# An antibody Fv against bacterial metallothionein

The target is a bacterial metallothionein: MSMTTAILESTLTCPQCGHARQETMPTDACQFFYECERCKTVLSPKAGDCCVFCSYGTVKCPPMQAQRGCCG

The starting Fv, with its heavy (H:) and light (L:) chains each numbered sequentially: VH: QVQLQQSGPRLVRPSQTLSLTCAISGDSITSSNVIWSWIRQSPSRGLEWLGRTKVSGVRYDDYAVSVKSRITVNPDTSRNQFTLQLNSVTPEDTALYYCARLYREERIFTLYFDYWGQGTLVTVSS VL: QSALTQPASVSGSPGQSITISCTGTSSGTVAFNVVSWYQQHPDKAPKVLLYEVTKRPSGVSSRFSGSKSGNTASLTISGLQAEDQADYHCSSLLKGQEQVFGGGTKLTVL

Structure prediction before any mutation:
């Protein structure tokens, strides 16, 4: 089927301070914790999401793009 | 009050699978602000985080790079417990194993292990 | 190598103040805003003393305090008592993901 590669870049916006940074997402893992480089707050996903990119990023993490579900 | 009660064998032969159980009382494995974890302790490496599982909502599992190829943490919601399975053990896996509850809040994270099991000393030898 | 370095041992006399350091190595990025500290008496599981660098859970004495500066977090115990003799561990997140612990510090009360 689709040979579409996962989009690996996502812009993550810190809900605490508003800082936005483009990140390259892991392809085979979910990132559950994330330290904002500006305010140093450690983020975790919103209820219902398995990774910070699904909660605060412009693009879902690669496993979710592929409809495999997050890490488990 | 929350209590974590561990059980499992204390002697495992090399190449076998180490399997430990952590039973939870006073809390539910599906509680929303907690992550269930396994940590081990040895004289040479100190405290070493092994892995974690979040059961509430969308399941999330994560494992330390050092054991990722050999480890599984499995929740059992019907028994309110979770297990550690560590495959292909060697004598270097000899350690005191703890289960622990990692407390966190959504979005802005407060992070610490607030309840620990009693510990299970597992020896890996022939 | 551990991402967090602690002195192997420290000692003090009753009534003194002592400080235990927890320093990040250059090989990884540690999240120093979420450092936690654990006290462990012989044959007992660790017990949390501090979280989020400076905060104490209910029931922990105000003699335990924490701070950070740069890539070092510190636990200070004031008014040292015999029952403070224990192992002390710091913990945080490495690369925003893996839970890591310092190597531990044995505190001897003279």
């Amino acid at each position: 089927m689709s040979m579409t590669t996962a989009i690996l870049e996502s812009t993550l916006t810190c809900p605490q301070c508003g800082h936005a940074r483009q990140e390259t997402m892991p392809t085979d893992a979910c990132q559950f914790f994330y330290e904002c480089e500006r305010c140093k707050t450690v983020l975790s996903p919103k209820a219902g999401d398995c990774c910070v990119f699904c909660s605060y990023g412009t693009v879902k993490c690669p496993p979710m793009q592929a409809q495999r579900g997050c890490c488990g | 009050q929350v209590q974590l009660q561990q059980s499992g064998p204390r002697l495992v032969r090399p190449s076998q699978t180490l399997s430990l159980t952590c039973a939870i009382s006073g809390d539910s494995i599906t509680s929303s602000n907690v992550i269930w974890s396994w940590i081990r302790q040895s004289p040479s490496r100190g405290l070493e985080w092994l892995g974690r599982t979040k059961v509430s909502g969308v399941r999330y599992d994560d494992y330390a790079v050092s054991v990722k190829s050999r480890i599984t943490v499995n929740p059992d919601t019907s028994r309110n417990q979770f297990t550690l399975q560590l495959n292909s053990v060697t004598p270097e896996d000899t350690a005191l194993y703890y289960c622990a509850r990692l407390y966190r809040e959504e979005r802005i994270f407060t992070l610490y292990f607030d309840y620990w099991g009693q510990g299970t000393l597992v020896t890996v030898s022939s | 190598q551990s991402a967090l370095t602690q002195p192997a041992s420290v000692s003090g006399s009753p009534g003194q103040s002592i400080t235990i350091s927890c320093t990040g190595t250059s090989s990884g990025t540690v999240a120093f805003n979420v450092v936690s500290w654990y006290q462990q008496h012989p044959d007992k599981a660790p017990k949390v003393l501090l979280y989020e660098v400076t905060k104490r859970p209910s029931g922990v004495s105000s003699r335990f305090s924490g701070s950070k500066s740069g890539n070092t977090a510190s636990l200070t115990i004031s008014g040292l008592q015999a029952e403070d003799q224990a192992d002390y561990h710091c913990s945080s997140l490495l690369k925003g993901q893996e839970q890591v612990f310092g190597g531990g510090t044995k505190l001897t009360v003279l």

Every structure and binding outcome here comes from computation, not experiment.

## The CDR-H3 and CDR-L1 loops

What does the substitution H:I108→Q do?

Result: It is computed to be neutral, so the starting design remains the incumbent. Isoleucine rests against target Q16, while glutamine finds no steady partner, suggesting that this contact is dispensable.

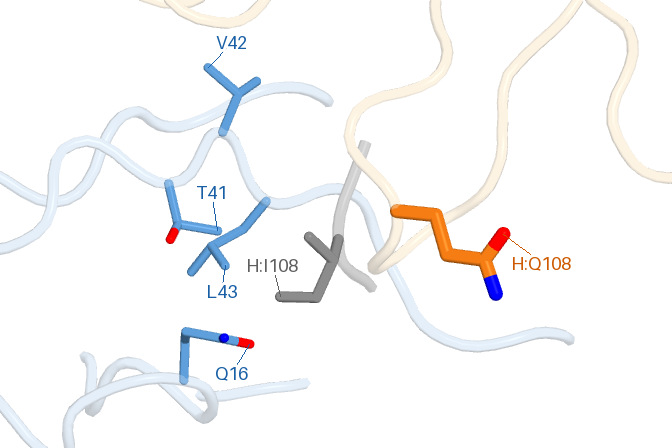
H:I108→Q near target Q16 and T41, with the old side chain gray, the new one orange and target residues blue. Here and below, any dashes link polar atoms that lie close in one sampled model; a bond that most other predictions lack is treated as absent in the text.

How does H:R104→Y fare?

Result: This candidate is computed to be favorable and becomes the incumbent. Arginine touches target F32 and hydrogen-bonds to S44, whereas tyrosine packs against both and reaches F33. A ring plausibly suits the target's two neighboring phenylalanines better than a charge does.

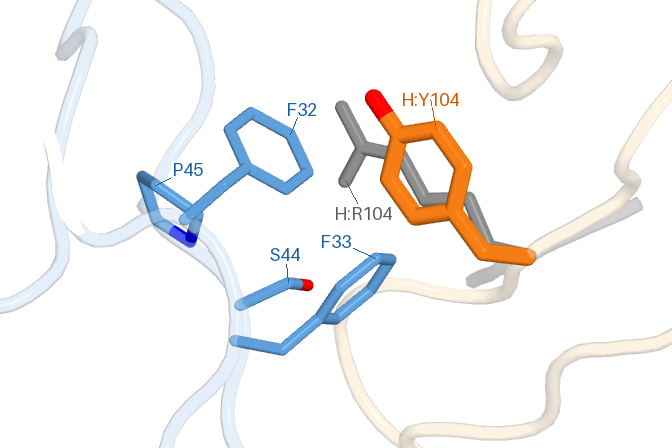
H:R104→Y beside target F32, F33 and S44.

What about L:F32→K?

Result: The substitution is computed to be unfavorable and is dropped. Phenylalanine only grazes target E35. Lysine lies against target K40, pairing like charges, and L:N33 loses its hydrogen bond to that residue's backbone. Either could contribute.

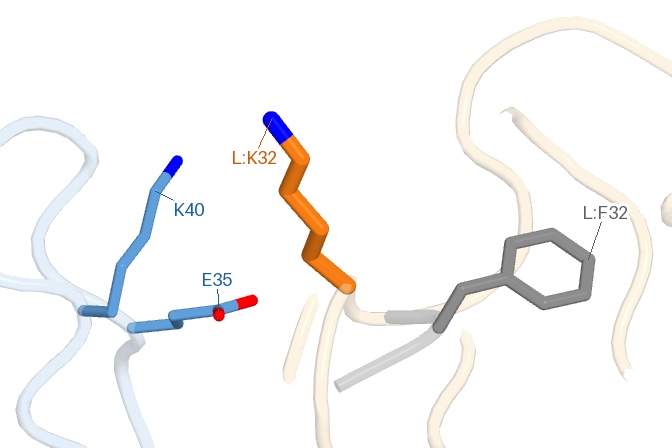
L:F32→K near target E35 and K40, with the old binder laid onto the new pose.

What happens with H:F109→I + L:A31→D?

Result: Computed to be strongly unfavorable, the pair is discarded. In the incumbent, H:F109 contacts target T41 and V42, and L:A31 contacts target E35. The candidate cannot be placed reliably on the target. Altered packing and repulsion between two acids are both possible causes.

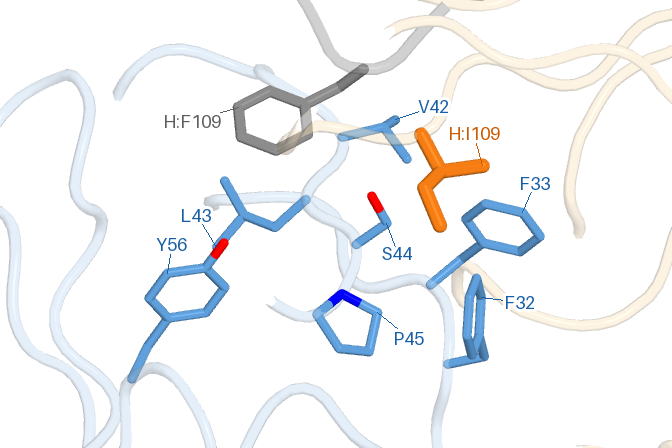
H:F109→I laid onto the earlier design's pose, near target F33, V42 and L43.

## CDR-H2 and the other contact loops

Where does H:V58→F + L:G96→N lead?

Result: Together they are computed to be favorable, and both carry forward. Valine reaches target G48 and C50, and the larger ring adds D49, M64 and C70. L:G96 only brushes the target, and asparagine has no steady contact, but neighboring L:Q97 gains hydrogen bonds to the backbone of target F32 and F33. This candidate alone cannot divide the credit.

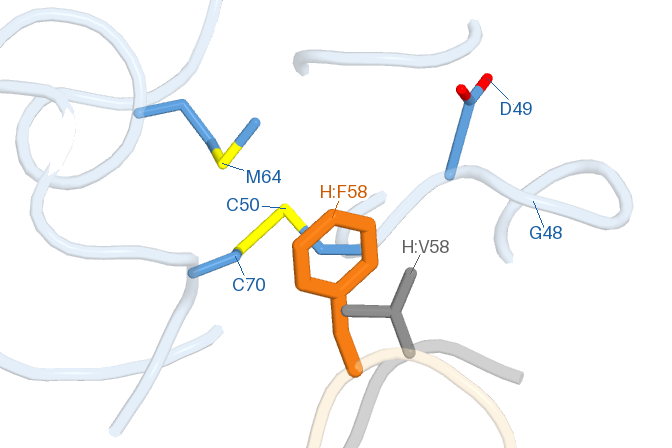
H:V58→F among target G48, D49, C50, M64 and C70.

Does H:K54→M make a difference?

Result: The effect is computed to be neutral, and lysine stays. Both side chains lean on target F32, so the contact probably depends more on a long flexible chain than on charge.

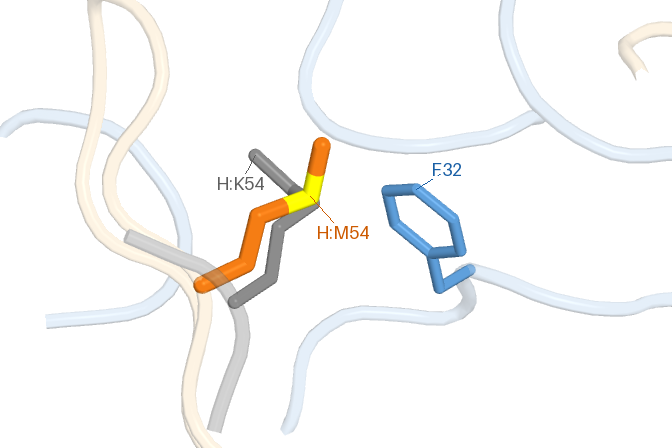
H:K54→M next to target F32.

How about H:F109→L?

Result: Leucine is computed to be favorable, giving a new incumbent. Phenylalanine lies along the target strand from T41 to S44. Leucine instead packs against target F33 and V42 and forms a main-chain hydrogen bond with V42. The smaller side chain may let the two backbones settle together.

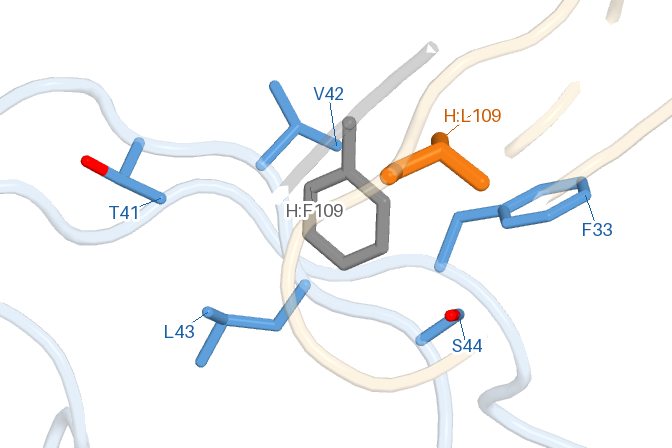
H:F109→L with target F33 and T41 through S44.

What follows from H:Y60→V?

Result: It is computed to be unfavorable, so tyrosine is retained. The ring spans target C30 and F32, while valine keeps only F32 and appears too short to bridge them.

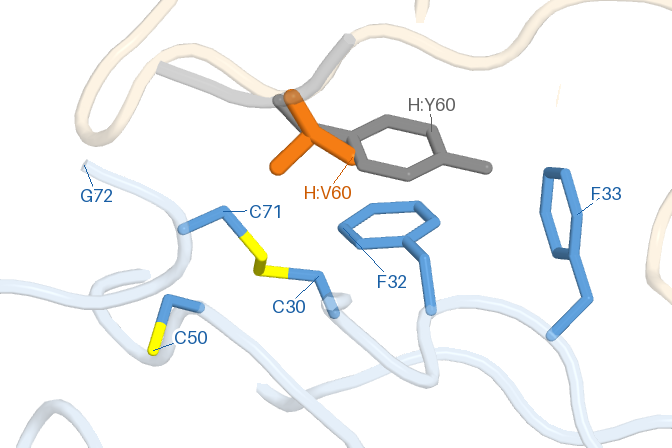
H:Y60→V near target C30, F32 and C50.

What is the effect of L:N33→I?

Result: The incumbent holds, as the change is computed to be unfavorable. Asparagine rests on target K40 and hydrogen-bonds to its backbone. Isoleucine's side chain cannot make that bond and only skims the strand. H:R107 also loses its bonds to target S44, suggesting that the disturbance spreads to the heavy chain.

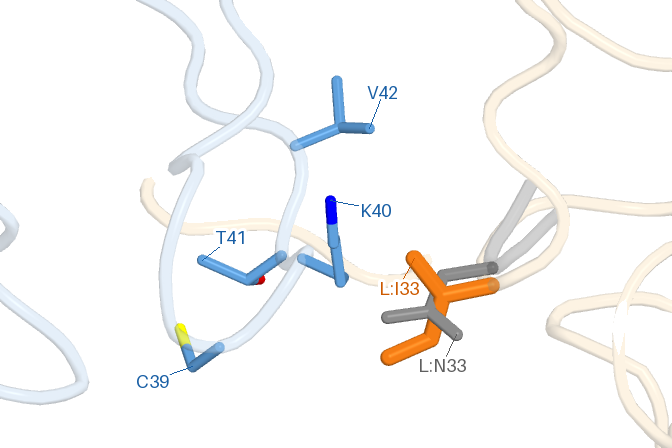
L:N33→I beside target K40, T41 and V42.

And H:L109→I, which exchanges one isomer for another?

Result: This is computed to be strongly unfavorable, and leucine stays. The packing against target F33 and V42 and the main-chain bond to V42 disappear, leaving no steady contact. Isoleucine branches closer to the backbone than leucine or phenylalanine, which may keep it from fitting here.

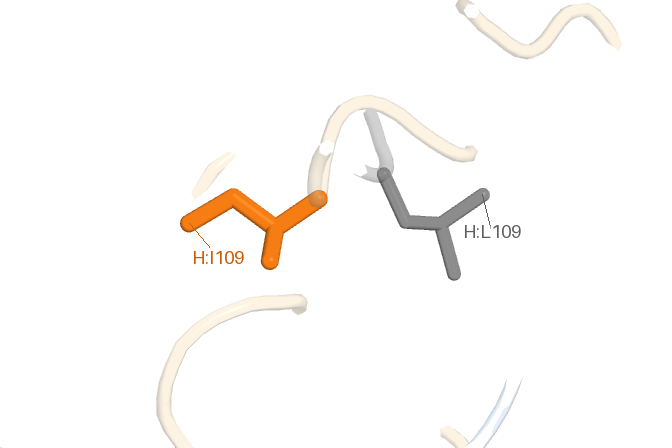
H:L109→I, with the old binder laid onto the new pose.

What does the reversal H:F58→V show?

Result: Valine is computed to be unfavorable and is not kept. Of the ring's contacts with target D49, C50, M64 and C70, only C50 survives. Because L:N96 is unchanged, this comparison isolates a benefit from phenylalanine, probably its wider reach over sulfur-containing side chains.

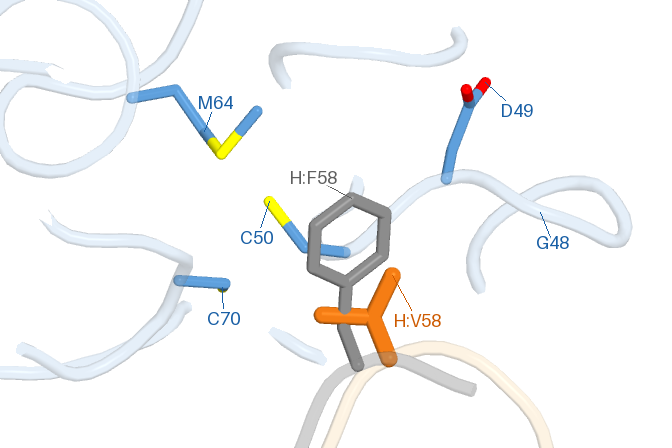
H:F58→V among target D49, C50, M64 and C70.

## CDR-H3 and the light-chain loops

How does the interface respond to H:R107→G?

Result: The substitution is computed to be neutral, leaving arginine in place. Glycine gives up contact with target K46 but preserves the main-chain hydrogen bonds to S44 and P45. The backbone seems to do the work at this position.

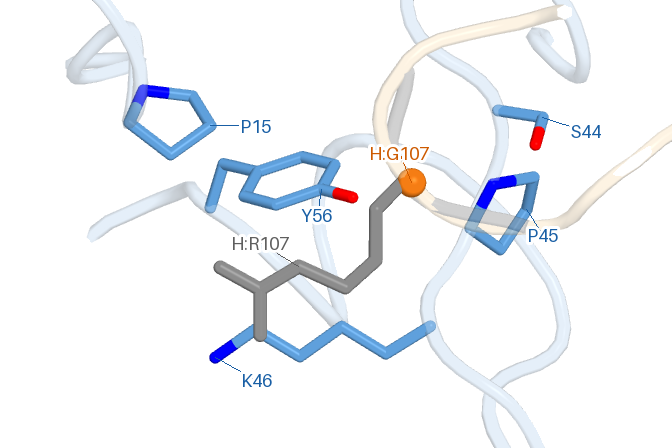
H:R107→G alongside target S44, P45 and K46.

What comes of L:Q97→E + L:E98→G?

Result: The combination is computed to be strongly unfavorable and is set aside. L:Q97 touches target Q31 and hydrogen-bonds to the backbone of C30, F32 and F33, while glutamate holds none of these contacts. Position L:98 has no steady contact in either form, though glycine could loosen the loop. The two effects cannot be separated.

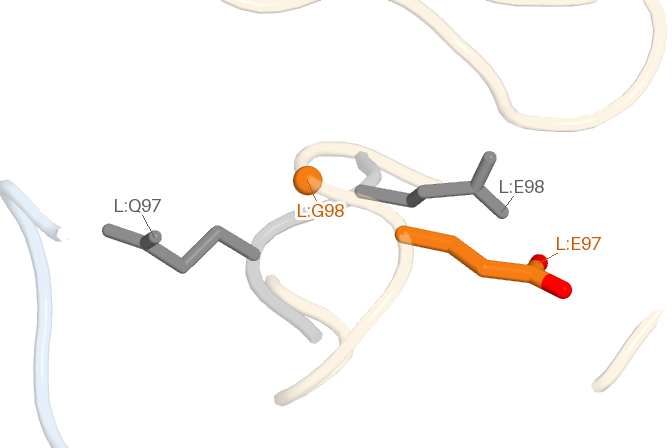
L:Q97→E + L:E98→G, with the old binder laid onto the new pose.

Does L:V30→K matter?

Result: Lysine is computed to be unfavorable, so valine remains. Valine just brushes target E35, and lysine makes no lasting contact despite its complementary charge. H:R52 also loses touch with target F33, but the contacts offer no clear explanation.

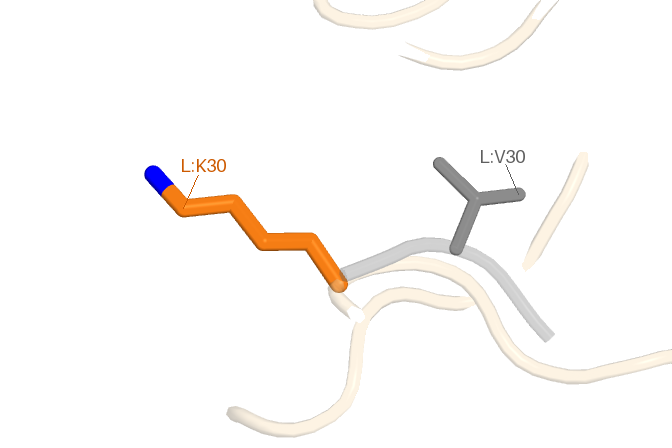
L:V30→K, with the old binder laid onto the new pose.

How does H:I108→F + L:Q97→E compare?

Result: This pair is computed to be unfavorable, and neither substitution is adopted. Isoleucine sits against target T41, which phenylalanine only grazes. Glutamate keeps the contact with target Q31 and the bonds to F32 and F33, but loses the bond to C30, perhaps because it lacks glutamine's hydrogen-bond donor. Either substitution could be responsible.

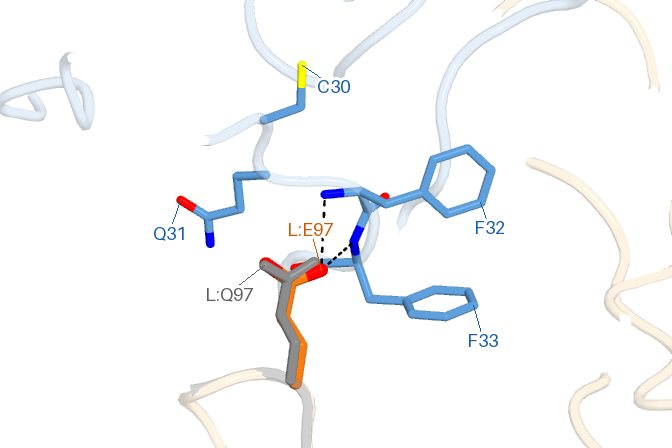
L:Q97→E beside target C30, Q31, F32 and F33.

## The whole interface

The best design carries H:V58→F + H:R104→Y + H:F109→L + L:G96→N. It is computed to be far more favorable than the start, with a confidently predicted interface.

Its sequence: VH: QVQLQQSGPRLVRPSQTLSLTCAISGDSITSSNVIWSWIRQSPSRGLEWLGRTKVSGFRYDDYAVSVKSRITVNPDTSRNQFTLQLNSVTPEDTALYYCARLYYEERILTLYFDYWGQGTLVTVSS VL: QSALTQPASVSGSPGQSITISCTGTSSGTVAFNVVSWYQQHPDKAPKVLLYEVTKRPSGVSSRFSGSKSGNTASLTISGLQAEDQADYHCSSLLKNQEQVFGGGTKLTVL

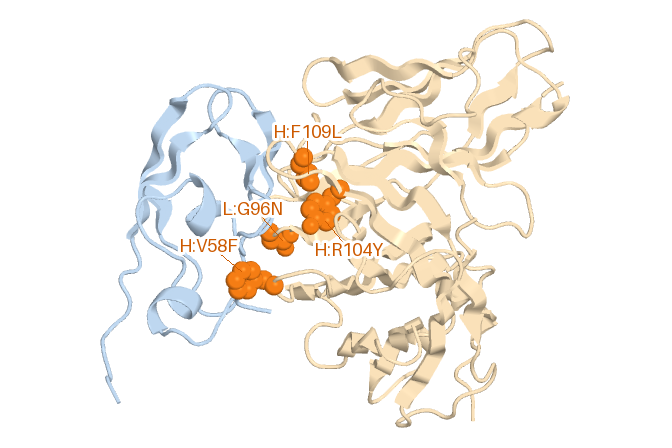
The final complex, with the target pale blue, the binder pale orange and side chains that differ from the start as orange spheres.

The predictions favor a binder that covers target F32 and F33, with tyrosines at H:60 and H:104 against the first and leucine at H:109 against the second. That leucine also pairs with the backbone of target V42. A large aromatic side chain at H:58 extends the interface over target C50, M64 and C70.

They also favor hydrogen bonds to the target's backbone, made by the neutral amides L:N33 and L:Q97 and by the main chain of H:R107. There is some latitude elsewhere, since methionine at H:54, glycine at H:107 and glutamine at H:108 each change little.

The predictions argue against isoleucine at H:109 above all, and also against valine at H:58 or H:60, isoleucine at L:33, and lysine at L:30 or L:32. Glutamate at L:97 is suspect too, although it appears only alongside other substitutions.